The starting design was a 64-residue minibinder directed against a DUF1874 domain-containing protein.

Target sequence: MKKINDDKINKMPIALFNGTVATTNGIYQISNITIEEAKALIQEHSYISAIGHEATAQAMSDLLGVGVEMNRIQFFQEVGQKAIVLKLNVRPPEGVILTREEIEKVGYSFKLMERLQ

Starting binder sequence: ELIRIDVSEEEAKKIAKLFGVPYKYIKPGVPGRIPAVVADKFIVEFEYLGNDIYRIEFYPNENQ

Predicted starting complex, target first:
């Protein structure tokens, strides 16, 4: 195979992280993305949660309109695989569920991690 | 803890080589895209700021 199969890459699930966390050593491209860009990616791909914080998983669910569960796993990105990172600007106490209004008040950011090697 | 240094392109190339990062990934490119290497407990980012200046940031990979 002389090139990566684009269809295979497009079928790869997108990882969901609550920080710039990668368990696989490698070279990545990190980008700031908007919530609209994150929503578009989730519409185009399946996803796998590797979010180990309940509040962040709930916030991701509310912000993107999808079901995201907390999942304390090590996620190993393959070359070409994308990950969406959600970071809340304030770390809520464990067990606290934020309303959508509270999420907007504390603020958040999305990043995209793409594994290059 | 975040460590941040601003260096010349020459020094950025040397640092990238130490981390095994080919120059093609750190050369000036699309704005808002920052190549990074993940090395177990650390992430190292290489951001071109213009005018032959690179910002290199080192931070922990244990944010979960």
């Amino acid at each position: 195979m002389k090139k990566i199969n684009d269809d295979k890459i497009n079928k790869m699930p997108i990882a969901l992280f609550n920080g710039t966390v990668a368990t696989t050593n490698g070279i990545y491209q990190i980008s700031n993305i908007t919530i609209e860009e994150a929503k578009a990616l989730i519409q185009e791909h399946s996803y796998i949660s590797a979010i180990g914080h309940e509040a962040t998983a709930q916030a991701m669910s509310d912000l993107l309109g999808v079901g995201v569960e907390m999942n304390r796993i090590q996620f190993f990105q393959e070359v070409g695989q994308k990950a969406i990172v959600l970071k809340l600007n304030v770390r809520p106490p464990e067990g606290v569920i934020l309303t959508r209004e509270e999420i907007e008040k504390v603020g958040y950011s999305f990043k995209l991690m793409e594994r290059l090697q | 803890e975040l460590i941040r240094i601003d260096v010349s392109e020459e020094e950025a190339k040397k640092i990238a080589k130490l981390f095994g990062v080919p120059y093609k990934y750190i050369k000036p490119g699309v704005p808002g895209r920052i190549p990074a290497v993940v090395a177990d407990k650390f992430i190292v980012e290489f951001e071109y700021l213009g005018n032959d200046i690179y910002r290199i940031e080192f931070y922990p990979n244990e944010n979960q």

All structures and binding effects described here were computed, not measured. The binder's second strand paired with a target strand, with backbone hydrogen bonds joining binder I34, A36 and V38 to target I30, Y28 and G26, respectively. Binder R33 contacted target Q29, while in the binder's loops Y25 lay against target I27, L116 and Q117, and D40 hydrogen-bonded to target N25. Binder I43, Y59, N61 and N63 met the target loop spanning T20 to A22. Each variant carried swaps in the binder and was compared with the parent sequence, the best design up to that point.

## Variant 1: V37S

V37S replaced a second-strand valine that grazed target G26 and I27. Predicted binding dropped, and the swap was discarded. The variant could not be placed reliably on the target. Serine favors strands less than valine does and may have loosened the pairing segment.

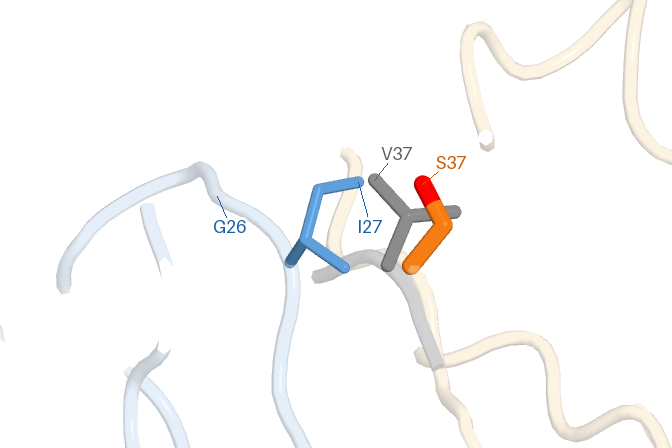
V37S beside target G26 and I27, with the old side chain in gray, the new one in orange and target residues in blue. Dashes in these pictures mark polar contacts in a single prediction; a bond that most other predictions lack is treated as absent in the text.

## Variant 2: E9Y/A36M

E9Y/A36M changed a first-helix glutamate with no stable target contact and a second-strand alanine that paired with target Y28 and touched I30. The variant outperformed the parent sequence in the prediction and replaced it. M36 kept the backbone bond and packed against both target Y28 and I30, although binder Y25 and R33 lost some contacts. Fuller hydrophobic packing was a plausible cause, but the swaps were not tested separately.

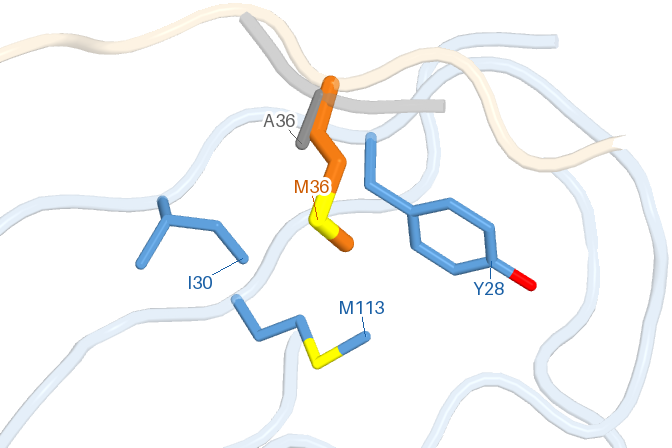
A36M with target Y28, I30 and M113.

## Variant 3: R33K/V38T

R33K/V38T altered the second strand, where R33 rested on target Q29, and V38 paired with target G26 and packed against A22, N25 and Y28. The computed verdict was strongly detrimental, and neither swap was kept. No dependable binding geometry emerged. Threonine may have placed a hydroxyl where a methyl fitted better, though the lysine could also have contributed.

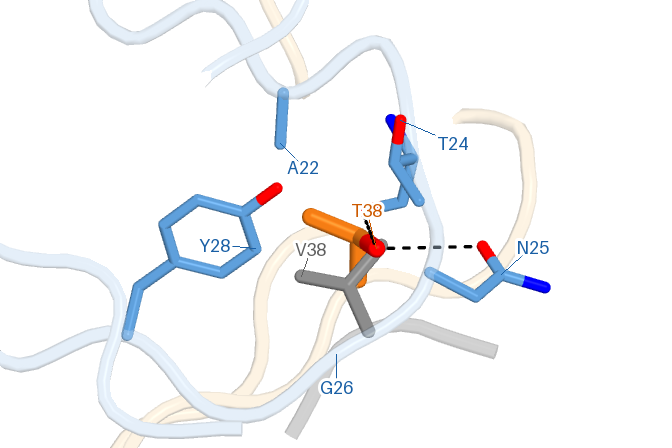
V38T with target A22, T24, N25, G26 and Y28.

## Variant 4: L2M/F58L

L2M/F58L changed a loop residue near the N-terminus and a fourth-strand residue, neither in sustained contact with the target. Modelled binding rose, and both swaps were carried forward. The new side chains also stayed off the interface, so the contacts did not explain the gain.

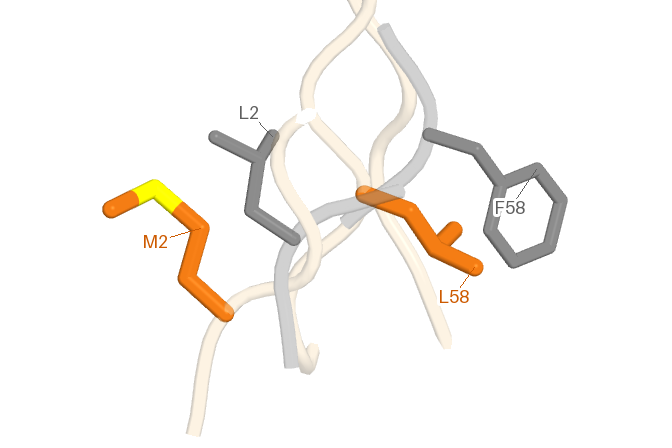
L2M and F58L, with no target residue close enough to draw.

## Variant 5: Y25H/M36Y

Y25H/M36Y replaced the loop tyrosine lying on target L116 and the strand methionine covering target Y28 and I30. The variant was predicted to fall far short of the parent sequence, which was retained. Its position on the target was uncertain. Histidine may have offered too little hydrophobic surface, or a rigid ring may have fitted poorly at position 36.

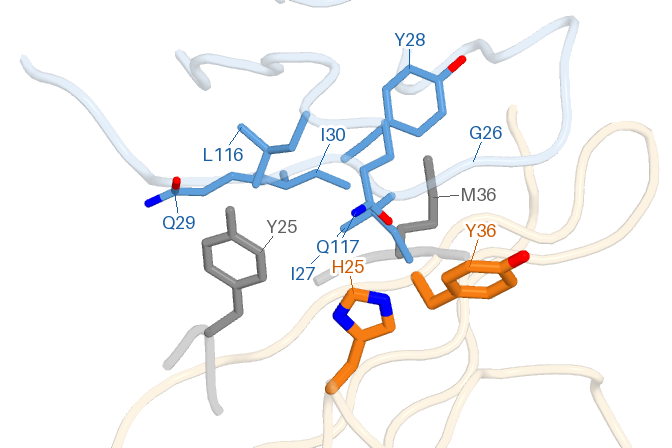
Y25H and M36Y with target G26 through I30, L116 and Q117.

## Variant 6: Y25W

Y25W enlarged the loop side chain that touched target L116. The model judged it detrimental, and it was set aside. W25 reached both target I27 and L116, and the backbone of binder D40 gained a hydrogen bond to target N25. These added contacts did not account for the decline, although tyrosine's size and hydroxyl may have suited the site better.

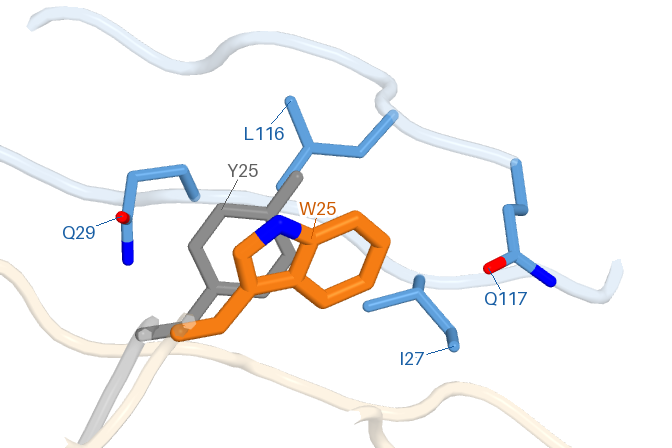
Y25W with target I27, Q29, L116 and Q117.

## Variant 7: Y25W/A39G

Y25W/A39G combined the same swap beside target L116 with a change to the second-strand alanine that brushed target N25. Predicted binding fell sharply, and the parent sequence stood. No reliable complex was obtained. Glycine's flexibility may have made the tryptophan harder to accommodate.

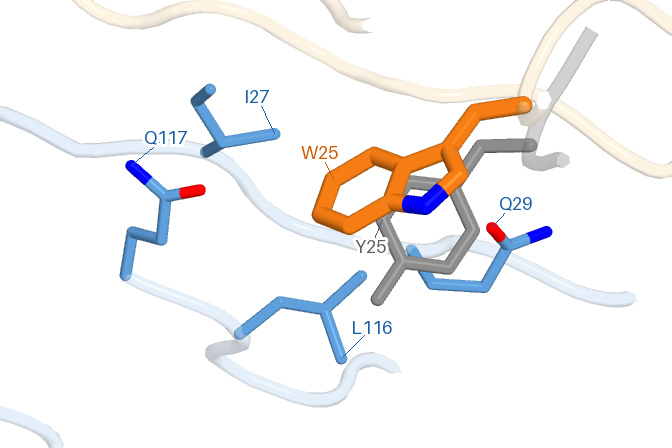
Y25W, from the double swap, with target I27, Q29, L116 and Q117.

## Variant 8: Y23S

Y23S removed an aromatic ring from a loop position with no persistent target contact. In the model, the variant underperformed the parent sequence and was dropped. S23 made no lasting contact either, so any cause was probably indirect, perhaps weaker support for the loop carrying binder Y25.

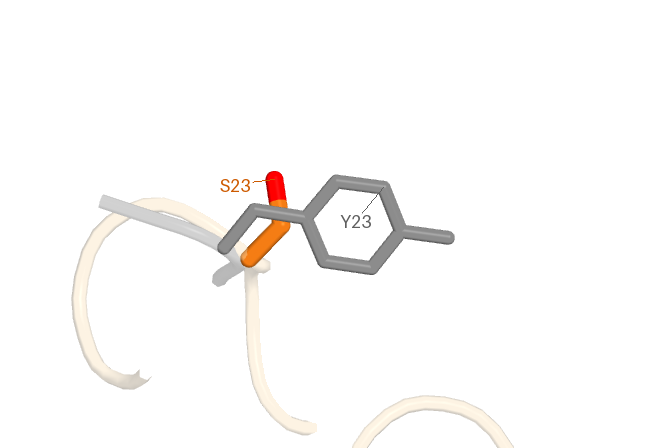
Y23S, with the old binder laid onto the new pose and no target residue close enough to draw.

## Variant 9: D40Y

D40Y replaced the loop aspartate that hydrogen-bonded to target N25. The predicted effect was severely detrimental, and aspartate was kept. The model could not settle on a bound arrangement. A bulky ring was probably a poor substitute for a short carboxylate beside the asparagine.

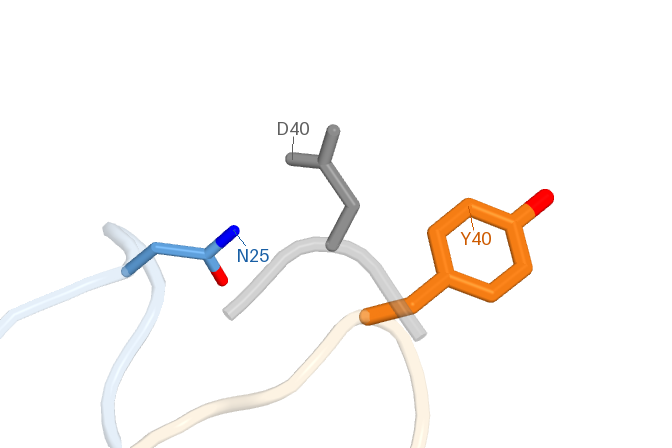
D40Y with target N25.

## Variant 10: M36L/D40P

M36L/D40P changed the strand methionine on target Y28 and I30 and the loop aspartate bonded to target N25. Computed binding declined, and the pair was rejected. L36 preserved the methionine's contacts, whereas P40 rested against target N25 without a hydrogen bond. Either that lost bond or leucine's different shape could have been responsible.

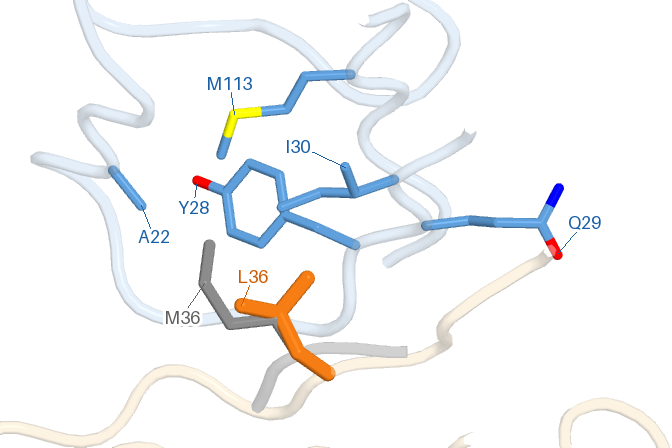
M36L with target A22, Y28, Q29, I30 and M113.

## Variant 11: Y25L/D40H

Y25L/D40H altered the loop residues contacting target L116 and N25, respectively. With both swaps in place, the binder was predicted to perform far below the parent sequence, and neither was adopted. No trustworthy contacts could be assigned. Loss of the aromatic ring, the carboxylate or both may have weakened the hold of the loops.

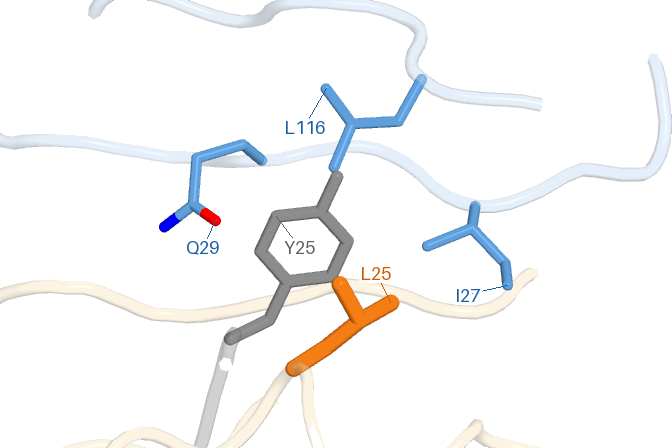
Y25L with target I27, Q29 and L116.

## Variant 12: A39G

A39G, now alone, removed the methyl group from the strand residue that skimmed target N25. The computed effect was inconsequential, and the parent sequence was unchanged. G39 remained at the margin of target N25, while binder V37 settled against target I27. The methyl apparently mattered little while binder Y25 was present.

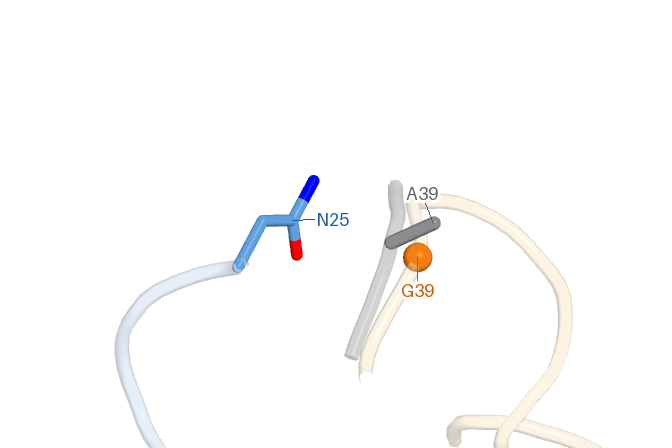
A39G with target N25.

## Variant 13: M36L

M36L was tested alone at the strand position that packed against target Y28 and I30. Predicted binding dropped steeply, and methionine stayed. The binder had no well-defined placement, suggesting that branched leucine followed this surface less well than flexible methionine. The contacts did not reveal why the loss had been milder alongside D40P.

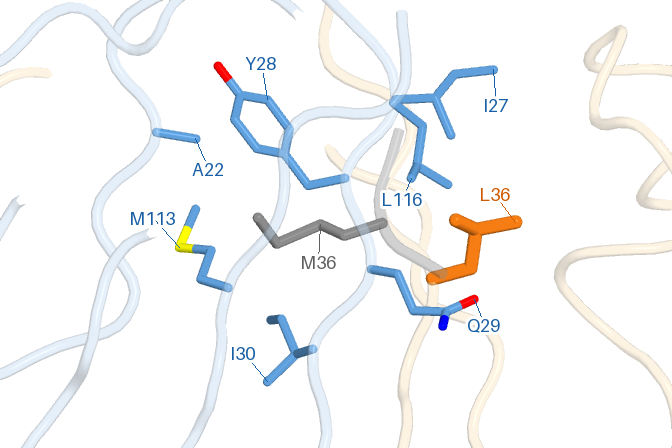
M36L, laid onto the earlier design's pose, with target A22, I27 through I30, M113 and L116.

## Variant 14: A39L

A39L put a larger side chain on the strand residue at the fringe of target N25. The variant roughly matched the parent sequence in the prediction and was not carried forward. L39 still only grazed target N25, and binder V37 again met target I27. Since neither shrinking nor enlarging it mattered much, side chain 39 probably contributed little to the interface.

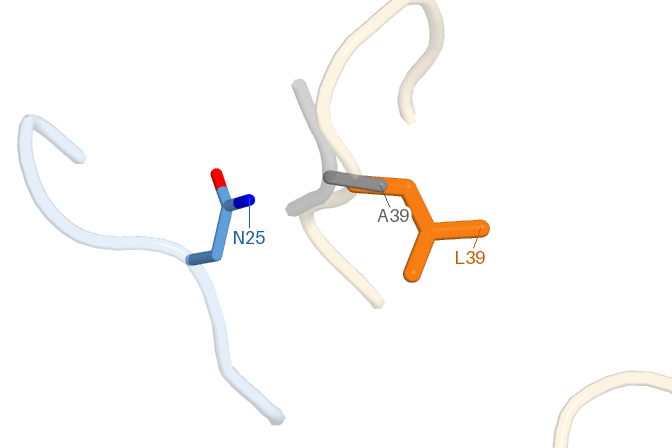
A39L with target N25.

## Variant 15: I34Y

I34Y replaced a second-strand isoleucine that engaged target I30 through its backbone. The model judged the swap beneficial, and it entered the parent sequence. Y34 kept that pairing, packed against target I30 and gained a backbone hydrogen bond to target Q29. The ring probably supplied useful hydrophobic cover beside the paired strands.

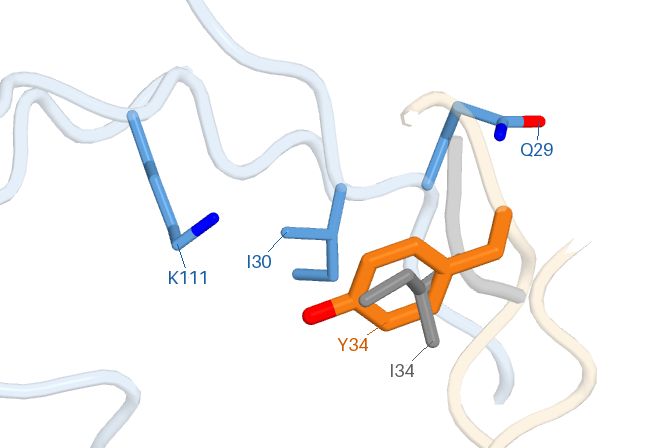
I34Y with target Q29, I30 and K111.

## Variant 16: P35I

P35I replaced a second-strand proline in glancing contact with target I27, Y28 and Q29. Predicted binding rose substantially, and the swap was kept. I35 packed against target Q29, which gained a hydrogen bond from binder R33 and lost the one to the Y34 backbone. Proline disrupts strands whereas isoleucine favors them, so the swap probably improved strand geometry as well as packing.

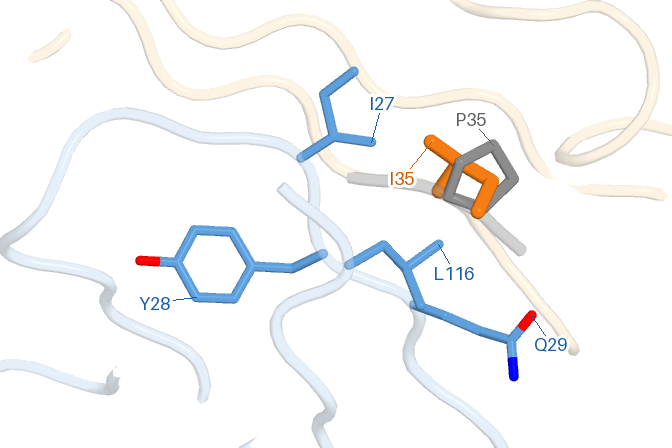
P35I with target I27, Y28, Q29 and L116.

## Variant 17: Y34I/M36G

Y34I/M36G changed the strand tyrosine on target I30 and the methionine on target Y28 and I30. The modelled binder greatly underperformed the parent sequence and was discarded. Backbone pairing survived, I34 still touched target I30, and binder D40 gained a backbone bond to target N25, but packing at position 36 vanished. This suggested that pairing needed side-chain support, although the loss could not be assigned to either swap alone.

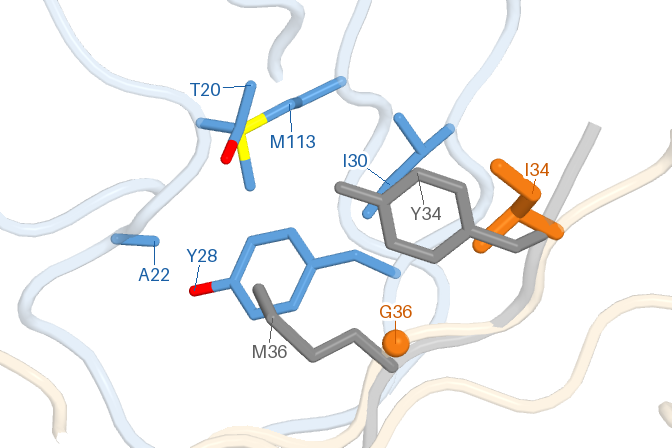
Y34I and M36G with target T20, A22, Y28, I30 and M113.

## The resulting design

The best design was variant 16, which carried L2M/E9Y/I34Y/P35I/A36M/F58L. It was predicted to bind far better than the starting design, and its interface was modelled with confidence.

Final binder sequence: EMIRIDVSYEEAKKIAKLFGVPYKYIKPGVPGRYIMVVADKFIVEFEYLGNDIYRIELYPNENQ

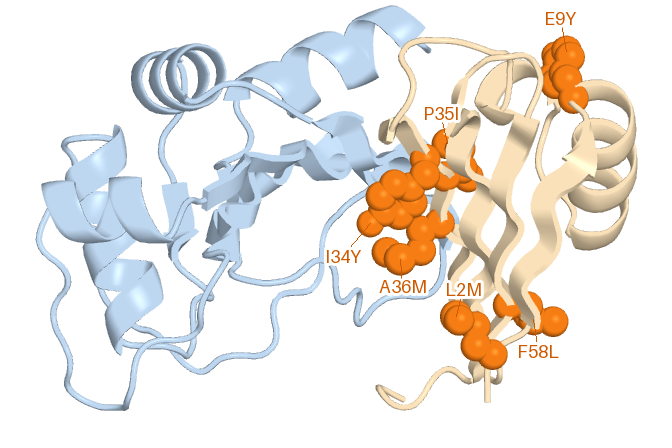
The whole final complex, with the target in pale blue, the binder in pale orange and side chains that differ from the start as orange spheres.

The predictions favored a binder strand that paired through positions 34, 36 and 38 with target I30, Y28 and G26 and added hydrophobic packing. The preferred side chains were tyrosine at 34 against target I30, strand-forming isoleucine at 35 against Q29, and flexible methionine at 36 across Y28 and I30. Valine was retained at 37 against target I27 and at 38 against N25 and Y28. Around this core, the model favored binder Y25 on target I27, L116 and Q117, with hydrogen bonds from binder D40 to target N25 and from binder R33 to target Q29. The evidence for binder R33 and V38 came only from a joint swap.

Position 39 tolerated both glycine and leucine as single swaps. The predictions argued against proline at 35, serine at 37, leucine at 36, tryptophan at 25, tyrosine at 40 and, away from the interface, serine at 23. Every combination that removed binder Y25, M36 or D40 was also predicted to weaken binding.